Client: How does a nanobody grip a surface that mixes charged groups, which favor water, with aromatic rings, which favor burial? My target is a bacterial helix-turn-helix transcriptional regulator.

Target: MTRKAVNNDLLVQLEEVLNNYFTTETTLNKGLPSVQDIAHKVNLSPSYLSDLLRNTTGQNAQQYIQNHLIERAKELLSTTNLSVSEIAYQLGFEYSQSFSKLFKKNTKQTPLEYRQSFN

Starting nanobody: QVQLQESGGGLVQAGGSLRLSCAASGNISGIGRSGWYRQAPGKEREFVAGIARRSTFYADSVKGRFTISRDNAKNTVYLQMNSLKPEDTAVYYCAAFDSVEDRWYWGQGTQVTVSS

A model of the two together, with the target as the first chain:
Amino acid sequence: MTRKAVNNDLLVQLEEVLNNYFTTETTLNKGLPSVQDIAHKVNLSPSYLSDLLRNTTGQNAQQYIQNHLIERAKELLSTTNLSVSEIAYQLGFEYSQSFSKLFKKNTKQTPLEYRQSFN
Amino acid sequence: QVQLQESGGGLVQAGGSLRLSCAASGNISGIGRSGWYRQAPGKEREFVAGIARRSTFYADSVKGRFTISRDNAKNTVYLQMNSLKPEDTAVYYCAAFDSVEDRWYWGQGTQVTVSS
């Protein structure tokens, strides 16, 4: 198996873990999962996971994880009537403001601005 | 396995108050987030209030009237409902997230009826 084939298999496993992590049934009680949390679930050291993601995607591990959380938030904003407060709660944020700040940092829009852009 | 039991529902006149309780039992060591949801006849279940480690969350329709709190010694979550309106009539469900099992547990529900 080539190095690229091994890396692709690990990326597929990582995507499955992240997708499961951000469902309502697997959300952690502290919001955004740490690099350590995700590395543990895929049986990698945090250092190895970070190097893998940097070498294959150009992103550090924290940004990669944040992007998945943001895509989940976008899905909830566009497909449901849940309030911003409930979305923050379901995604495991301690404070609704923390969700709003992260969302705006990553998308350049507040959660409400993003939702309104679909109308 | 976690078991949740709601109590405190009933019939109350508009403007009145009720306090709901949700007692958790079983293997509760992983319970972190807890909350209340409600479902009126013919409607989808909707979020009412949630409590995280140090903060609370409220649906816009109940903010300022309802207060969620928790007594960790009793493993019980409360919903104080003030200034009740007929629109608050619903079955109220307690829910808690178990971080060890990575899943939500739900109670059986308690009926709240607010007469005009």

Consultant: It has to cover the rings while giving buried polar groups hydrogen-bond partners. All structures and binding changes here are computed, and no measurement confirms them. Numbering is sequential along each chain, not an antibody scheme.

The starting binder's Arg33, Phe47 and Phe57 lie against the target's helical Tyr89, while the backbone of binder residues 53 to 55 hydrogen-bonds to Glu94 in a target loop. This design is our first template, meaning the best so far.

Client: What happens with Arg33Phe and Phe57His?

Consultant: The variant is predicted to bind more weakly. In CDR1, Arg33 hydrogen-bonds to the target's Asn29 and the backbone of Gly92 and Phe93, which a phenyl ring cannot do. Histidine also makes position 57 more polar. Either could matter, but no reliable pose emerges to show the new contacts.

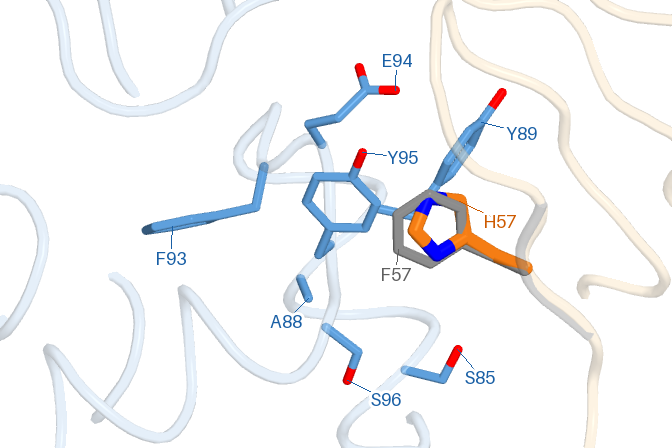
Phe57His overlaid on the template pose near target Tyr89 and Tyr95, with the old side chain gray, the new orange and target residues blue. The close-ups each come from a single predicted structure, whose polar contacts are dashed; the discussion ignores those that don't recur across predictions.

Client: And Phe57Leu alone?

Consultant: Predicted affinity falls. In CDR2, Phe57 rests against the target's Ala88, Tyr89 and Glu94 through Ser96. Leucine's placement is uncertain, but it probably covers that patch less well than a flat ring.

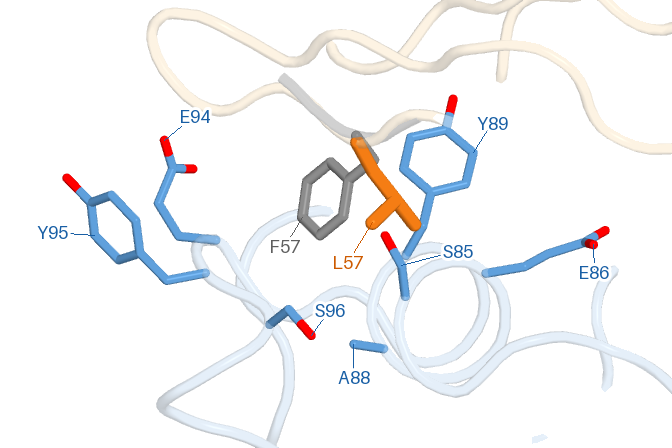
Phe57Leu overlaid on the template pose, beside target Ala88, Tyr89 and Tyr95.

Client: What about Phe57Val?

Consultant: It is a poorer predicted binder, with no dependable pose. Valine is shorter still and presumably cannot span the same patch.

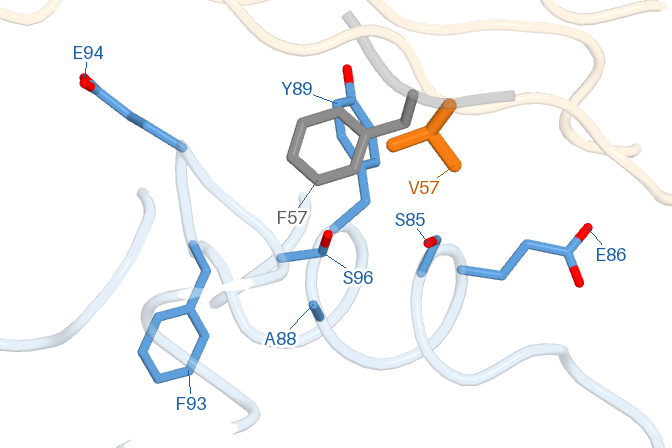
Phe57Val with target Ala88, Tyr89 and Ser96.

Client: Phe57Met together with Phe97Arg?

Consultant: This pair is predicted to bind worse. Position 57 trades its ring for a flexible chain, and a charge replaces the CDR3 ring lying against target Thr27. The complex is too uncertain to separate their effects.

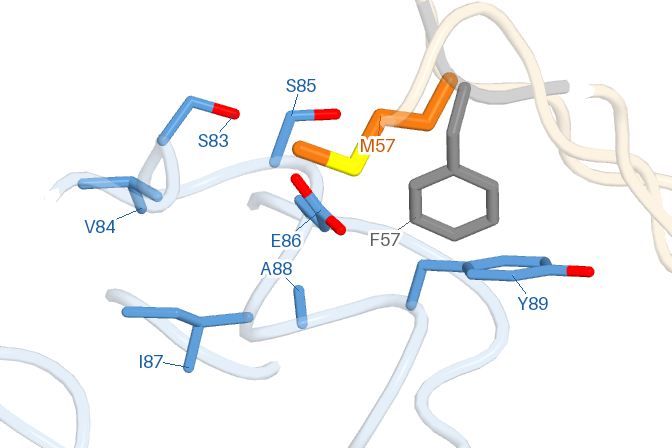
Phe57Met overlaid on the template pose, near target Ser85, Ala88 and Tyr89.

Client: How do Ser55Arg and Tyr58Glu fare in CDR2?

Consultant: Predicted affinity drops. Ser55 hydrogen-bonds to target Glu94 and touches Tyr95, whereas Tyr58 only grazes target Ser85. Arginine might seem a natural partner for glutamate, but its bulk may disturb this close approach. No trustworthy pose settles that.

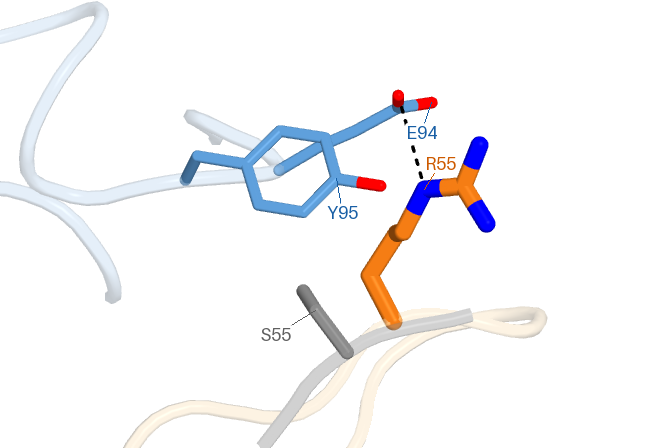
Ser55Arg beside target Glu94 and Tyr95.

Client: Suppose Ser55Arg comes with Tyr58Phe and Phe97His.

Consultant: That variant is also predicted to bind more weakly, and cannot be placed reliably. The recurring arginine is a suspect, although Tyr58 also loses its hydroxyl and the ring beside target Thr27 becomes polar.

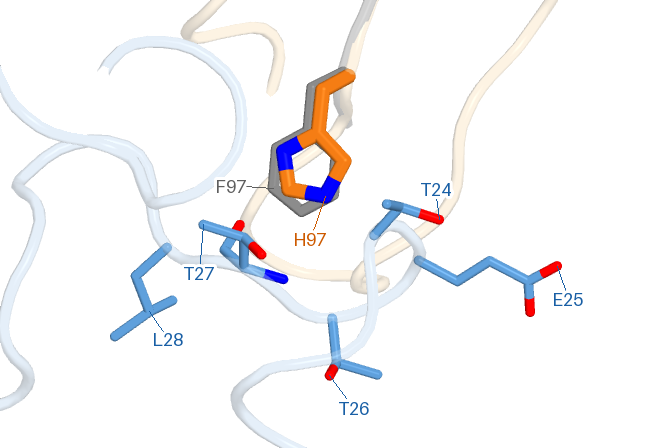
Phe97His overlaid on the template pose, near target Thr26, Thr27 and Leu28.

Client: What does Ile51Thr do?

Consultant: It is predicted to bind more tightly, and becomes the template. Both side chains only brush target Tyr89, but the neighboring binder residue Ala52 now rests against Glu94. I infer an indirect effect, with the smaller, polar threonine letting CDR2 settle differently.

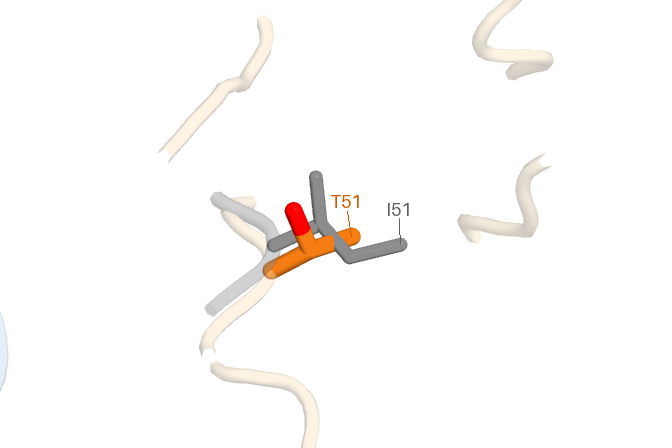
Ile51Thr, with no target residue close enough to be drawn.

Client: And Asp102Asn in CDR3?

Consultant: Predicted affinity falls. The substitution removes a negative charge, but Asp102 has no persistent target contact here and the variant's pose is unresolved, so contacts do not explain the loss.

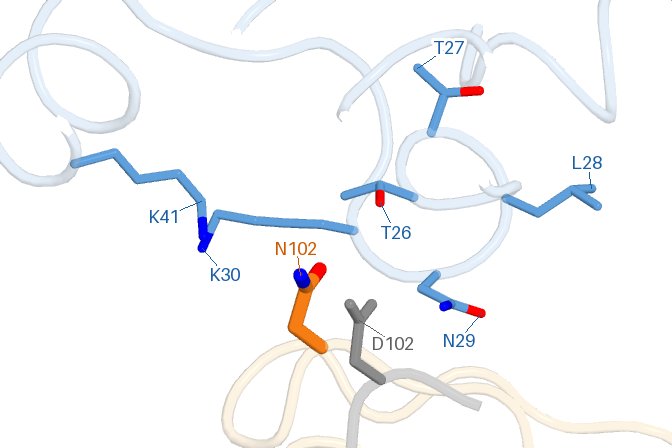
Asp102Asn with target Thr26, Asn29 and Lys30.

Client: What of Gly50Leu with Ala52Pro?

Consultant: They make a much poorer predicted binder, lacking a credible pose. Gly50 skims target Tyr89 and Ala52 touches Glu94. Leucine may crowd the interface, or proline may distort the backbone leading into CDR2's hydrogen bonds.

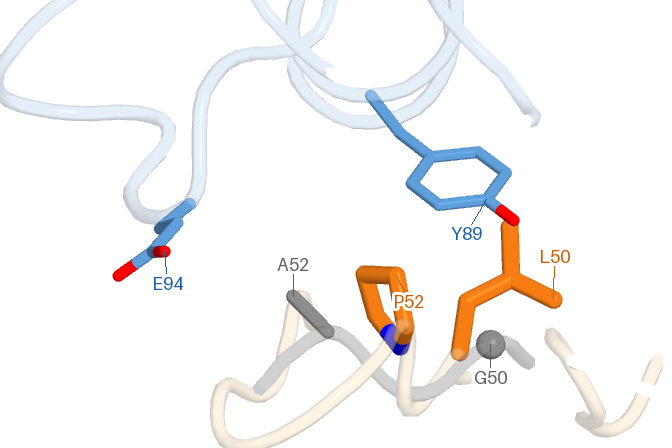
Gly50Leu and Ala52Pro near target Tyr89 and Glu94.

Client: How about Thr51Val, Phe57Val and Trp104Asn?

Consultant: Predicted affinity is about unchanged, so the template stays. Val51 still grazes target Tyr89, Val57 covers a smaller patch at Ser85 and Tyr89, and Ala52 loses Glu94. In CDR3, Asn104 hydrogen-bonds to target Asn29, where tryptophan lay against Glu25. That bond may offset the losses; evidently the ring at 57 is dispensable in some settings.

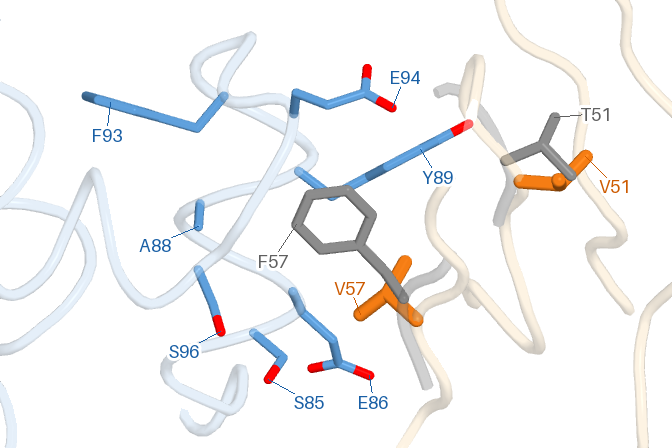
Thr51Val and Phe57Val with target Ser85, Tyr89 and Glu94.

Client: What do you expect from Ser55Tyr, Ser99Gly and Asp102Ser?

Consultant: The variant is predicted to bind far worse. Tyrosine puts bulk beside target Glu94, glycine removes the side chain touching target Lys30, and Asp102 has no steady contact to lose. Crowding at 55 is plausible, but there is no firm pose to check.

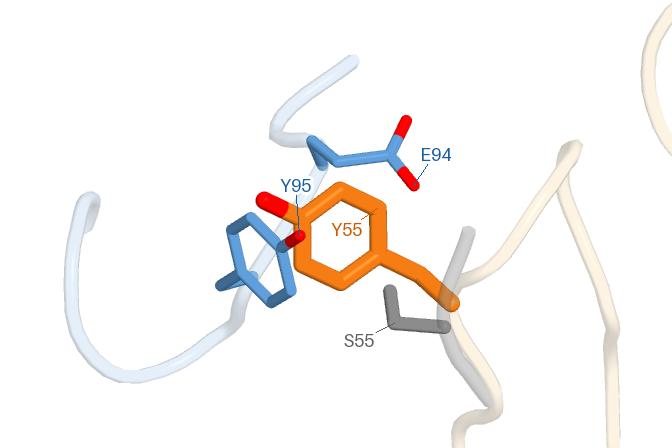
Ser55Tyr overlaid on the template pose, beside target Glu94 and Tyr95.

Client: And Tyr58Asp?

Consultant: It is predicted to bind about equally well and is not kept. Both residues hydrogen-bond to target Ser85 through their backbone, which probably explains the tolerance. Binder Arg33 gains contact with Leu28, and Trp104 a hydrogen bond to Glu25, without evident benefit.

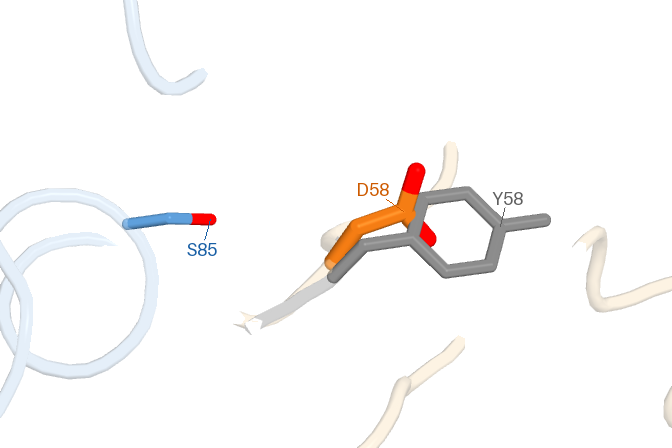
Tyr58Asp beside target Ser85.

Client: Gly32Phe, Thr51Ser and Arg54Gln?

Consultant: Predicted affinity falls steeply, and the pose becomes uncertain. Gly32 has no steady contact, Thr51 only a marginal one, and Arg54 bonds to target Glu94 through its backbone. Altered loop shape or lost positive charge near that glutamate could be responsible.

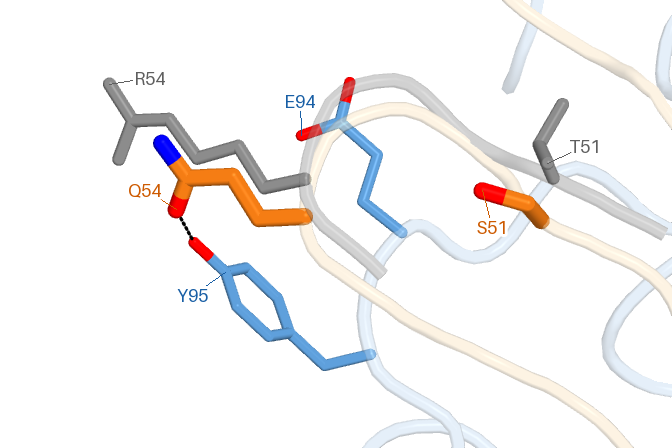
Thr51Ser and Arg54Gln near target Glu94 and Tyr95.

Client: What about Arg54Tyr, Phe57Leu and Phe97Trp?

Consultant: This combination is predicted to bind much more weakly, with no convincing pose. It removes the same charge, repeats a leucine that is unfavorable alone in the starting design, and enlarges the ring now lying against target Asn29. Any of these may contribute.

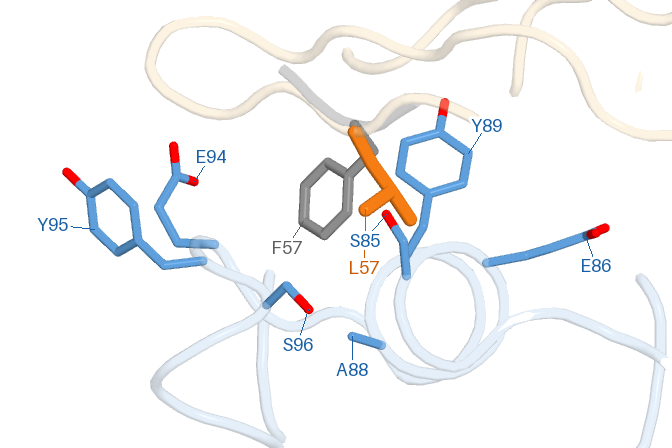
Phe57Leu overlaid on the template pose, near target Ala88, Tyr89 and Tyr95.

Client: How do Ser34Met and Phe97Gly fare?

Consultant: The variant is predicted to bind far more tightly, and both substitutions enter the template. Locally, contacts shrink: Met34 only brushes target Tyr89, where serine made a backbone hydrogen bond, and Gly97 hardly reaches Asn29. However, binder Asp102 now hydrogen-bonds to target Thr26 and Asn29, and Arg33 gains contact with Leu28. Removing the ring may let CDR3 move closer, though methionine's share is unknown.

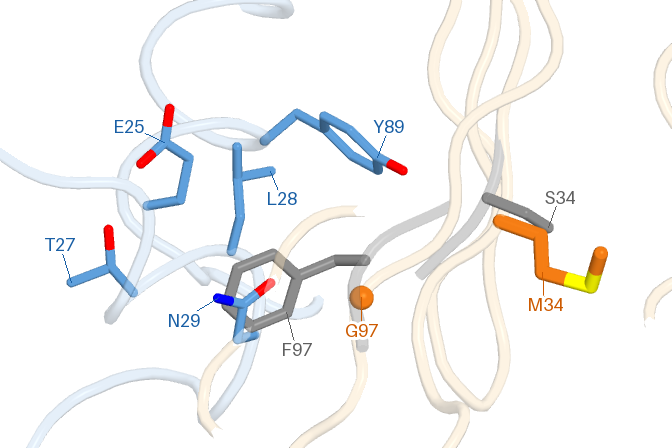
Ser34Met and Phe97Gly with target Leu28, Asn29 and Tyr89.

Client: And Ser55Gly, Asp98Ser and Asp102Asn?

Consultant: Predicted affinity rises, and all three are carried forward. Gly55 keeps the backbone bond to target Glu94 while giving up serine's other contacts, and Ser98, like the aspartate, only grazes Asn29. Asn102 retains the bonds to Thr26 and Asn29, adds a backbone bond to Asn29 and still touches Lys30. Binder Arg33 loses a bond to Tyr89's backbone.

Removing two negative charges may suit a site bearing glutamates. Yet Asp102Asn alone is unfavorable in the earlier template, so either its surroundings matter or its companions supply the gain.

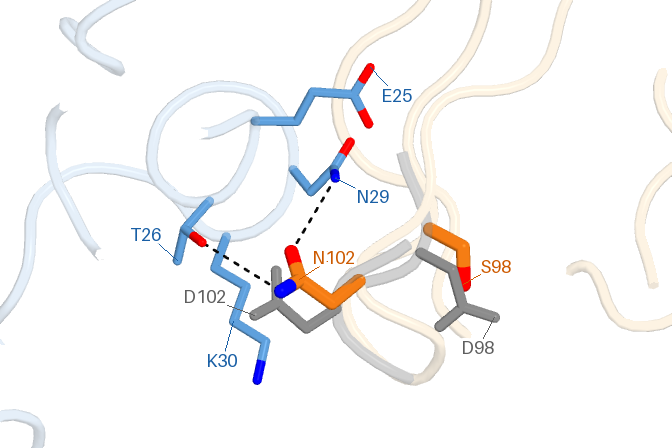
Asp98Ser and Asp102Asn near target Thr26, Asn29 and Lys30.

Client: What happens with Arg33Tyr, Gly55Phe and Gly97Phe?

Consultant: Predicted affinity drops sharply, and no reliable pose remains. Tyrosine is unlikely to reproduce arginine's bonds to the backbone of target Gly92 and Phe93, while the other rings may crowd the approaches to Glu94 and Asn29.

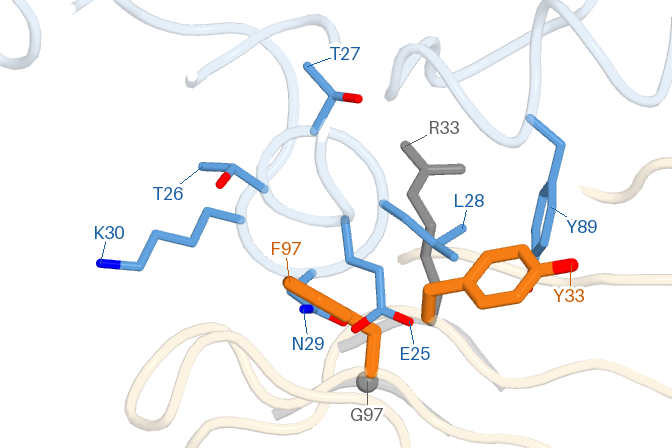
Arg33Tyr and Gly97Phe overlaid on the template pose, near target Leu28, Asn29 and Tyr89.

Client: Which design comes out best overall?

Consultant: The one carrying Ser34Met, Ile51Thr, Ser55Gly, Phe97Gly, Asp98Ser and Asp102Asn. It is predicted to bind far better than the start, with a confidently modelled interface.

Final nanobody: QVQLQESGGGLVQAGGSLRLSCAASGNISGIGRMGWYRQAPGKEREFVAGTARRGTFYADSVKGRFTISRDNAKNTVYLQMNSLKPEDTAVYYCAAGSSVENRWYWGQGTQVTVSS

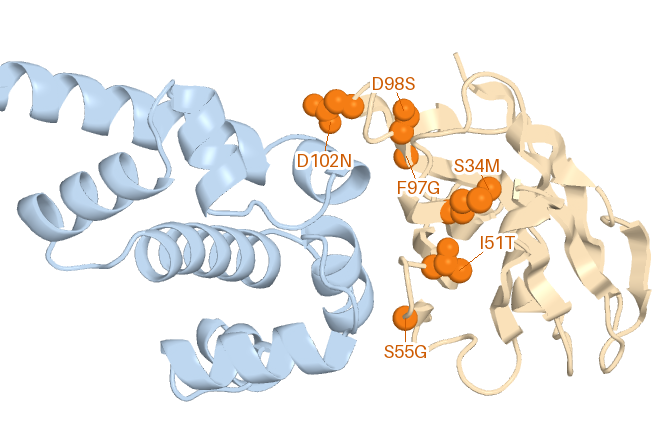
The whole final complex, target pale blue and binder pale orange, with side chains that differ from the start as orange spheres.

Client: So what does this target want from a binder?

Consultant: The predictions favor nonpolar cover for its Tyr89 region, from binder Phe47 and preferably a phenylalanine at 57. They favor Arg33, which lies across the target's Leu28 and Tyr89 and donates hydrogen bonds to the backbone of Gly92 and Phe93.

Much of the rest is backbone recognition: binder residues 53 to 55 bond to Glu94, Met34 to Tyr89 in the final model, and residue 58 to Ser85, where the side chain seems flexible in identity. The favored CDR2 has threonine at 51 and small residues at 50, 52 and 55. The favored CDR3 has glycine at 97 and a polar residue at 102 that pairs with target Thr26 and Asn29.

Avoid bulk at 50 and 55, proline at 52, restoring a ring at 97, and replacing Arg33 or Arg54. These warnings come from combined substitutions, so each is provisional, and a change's predicted value can shift with the template.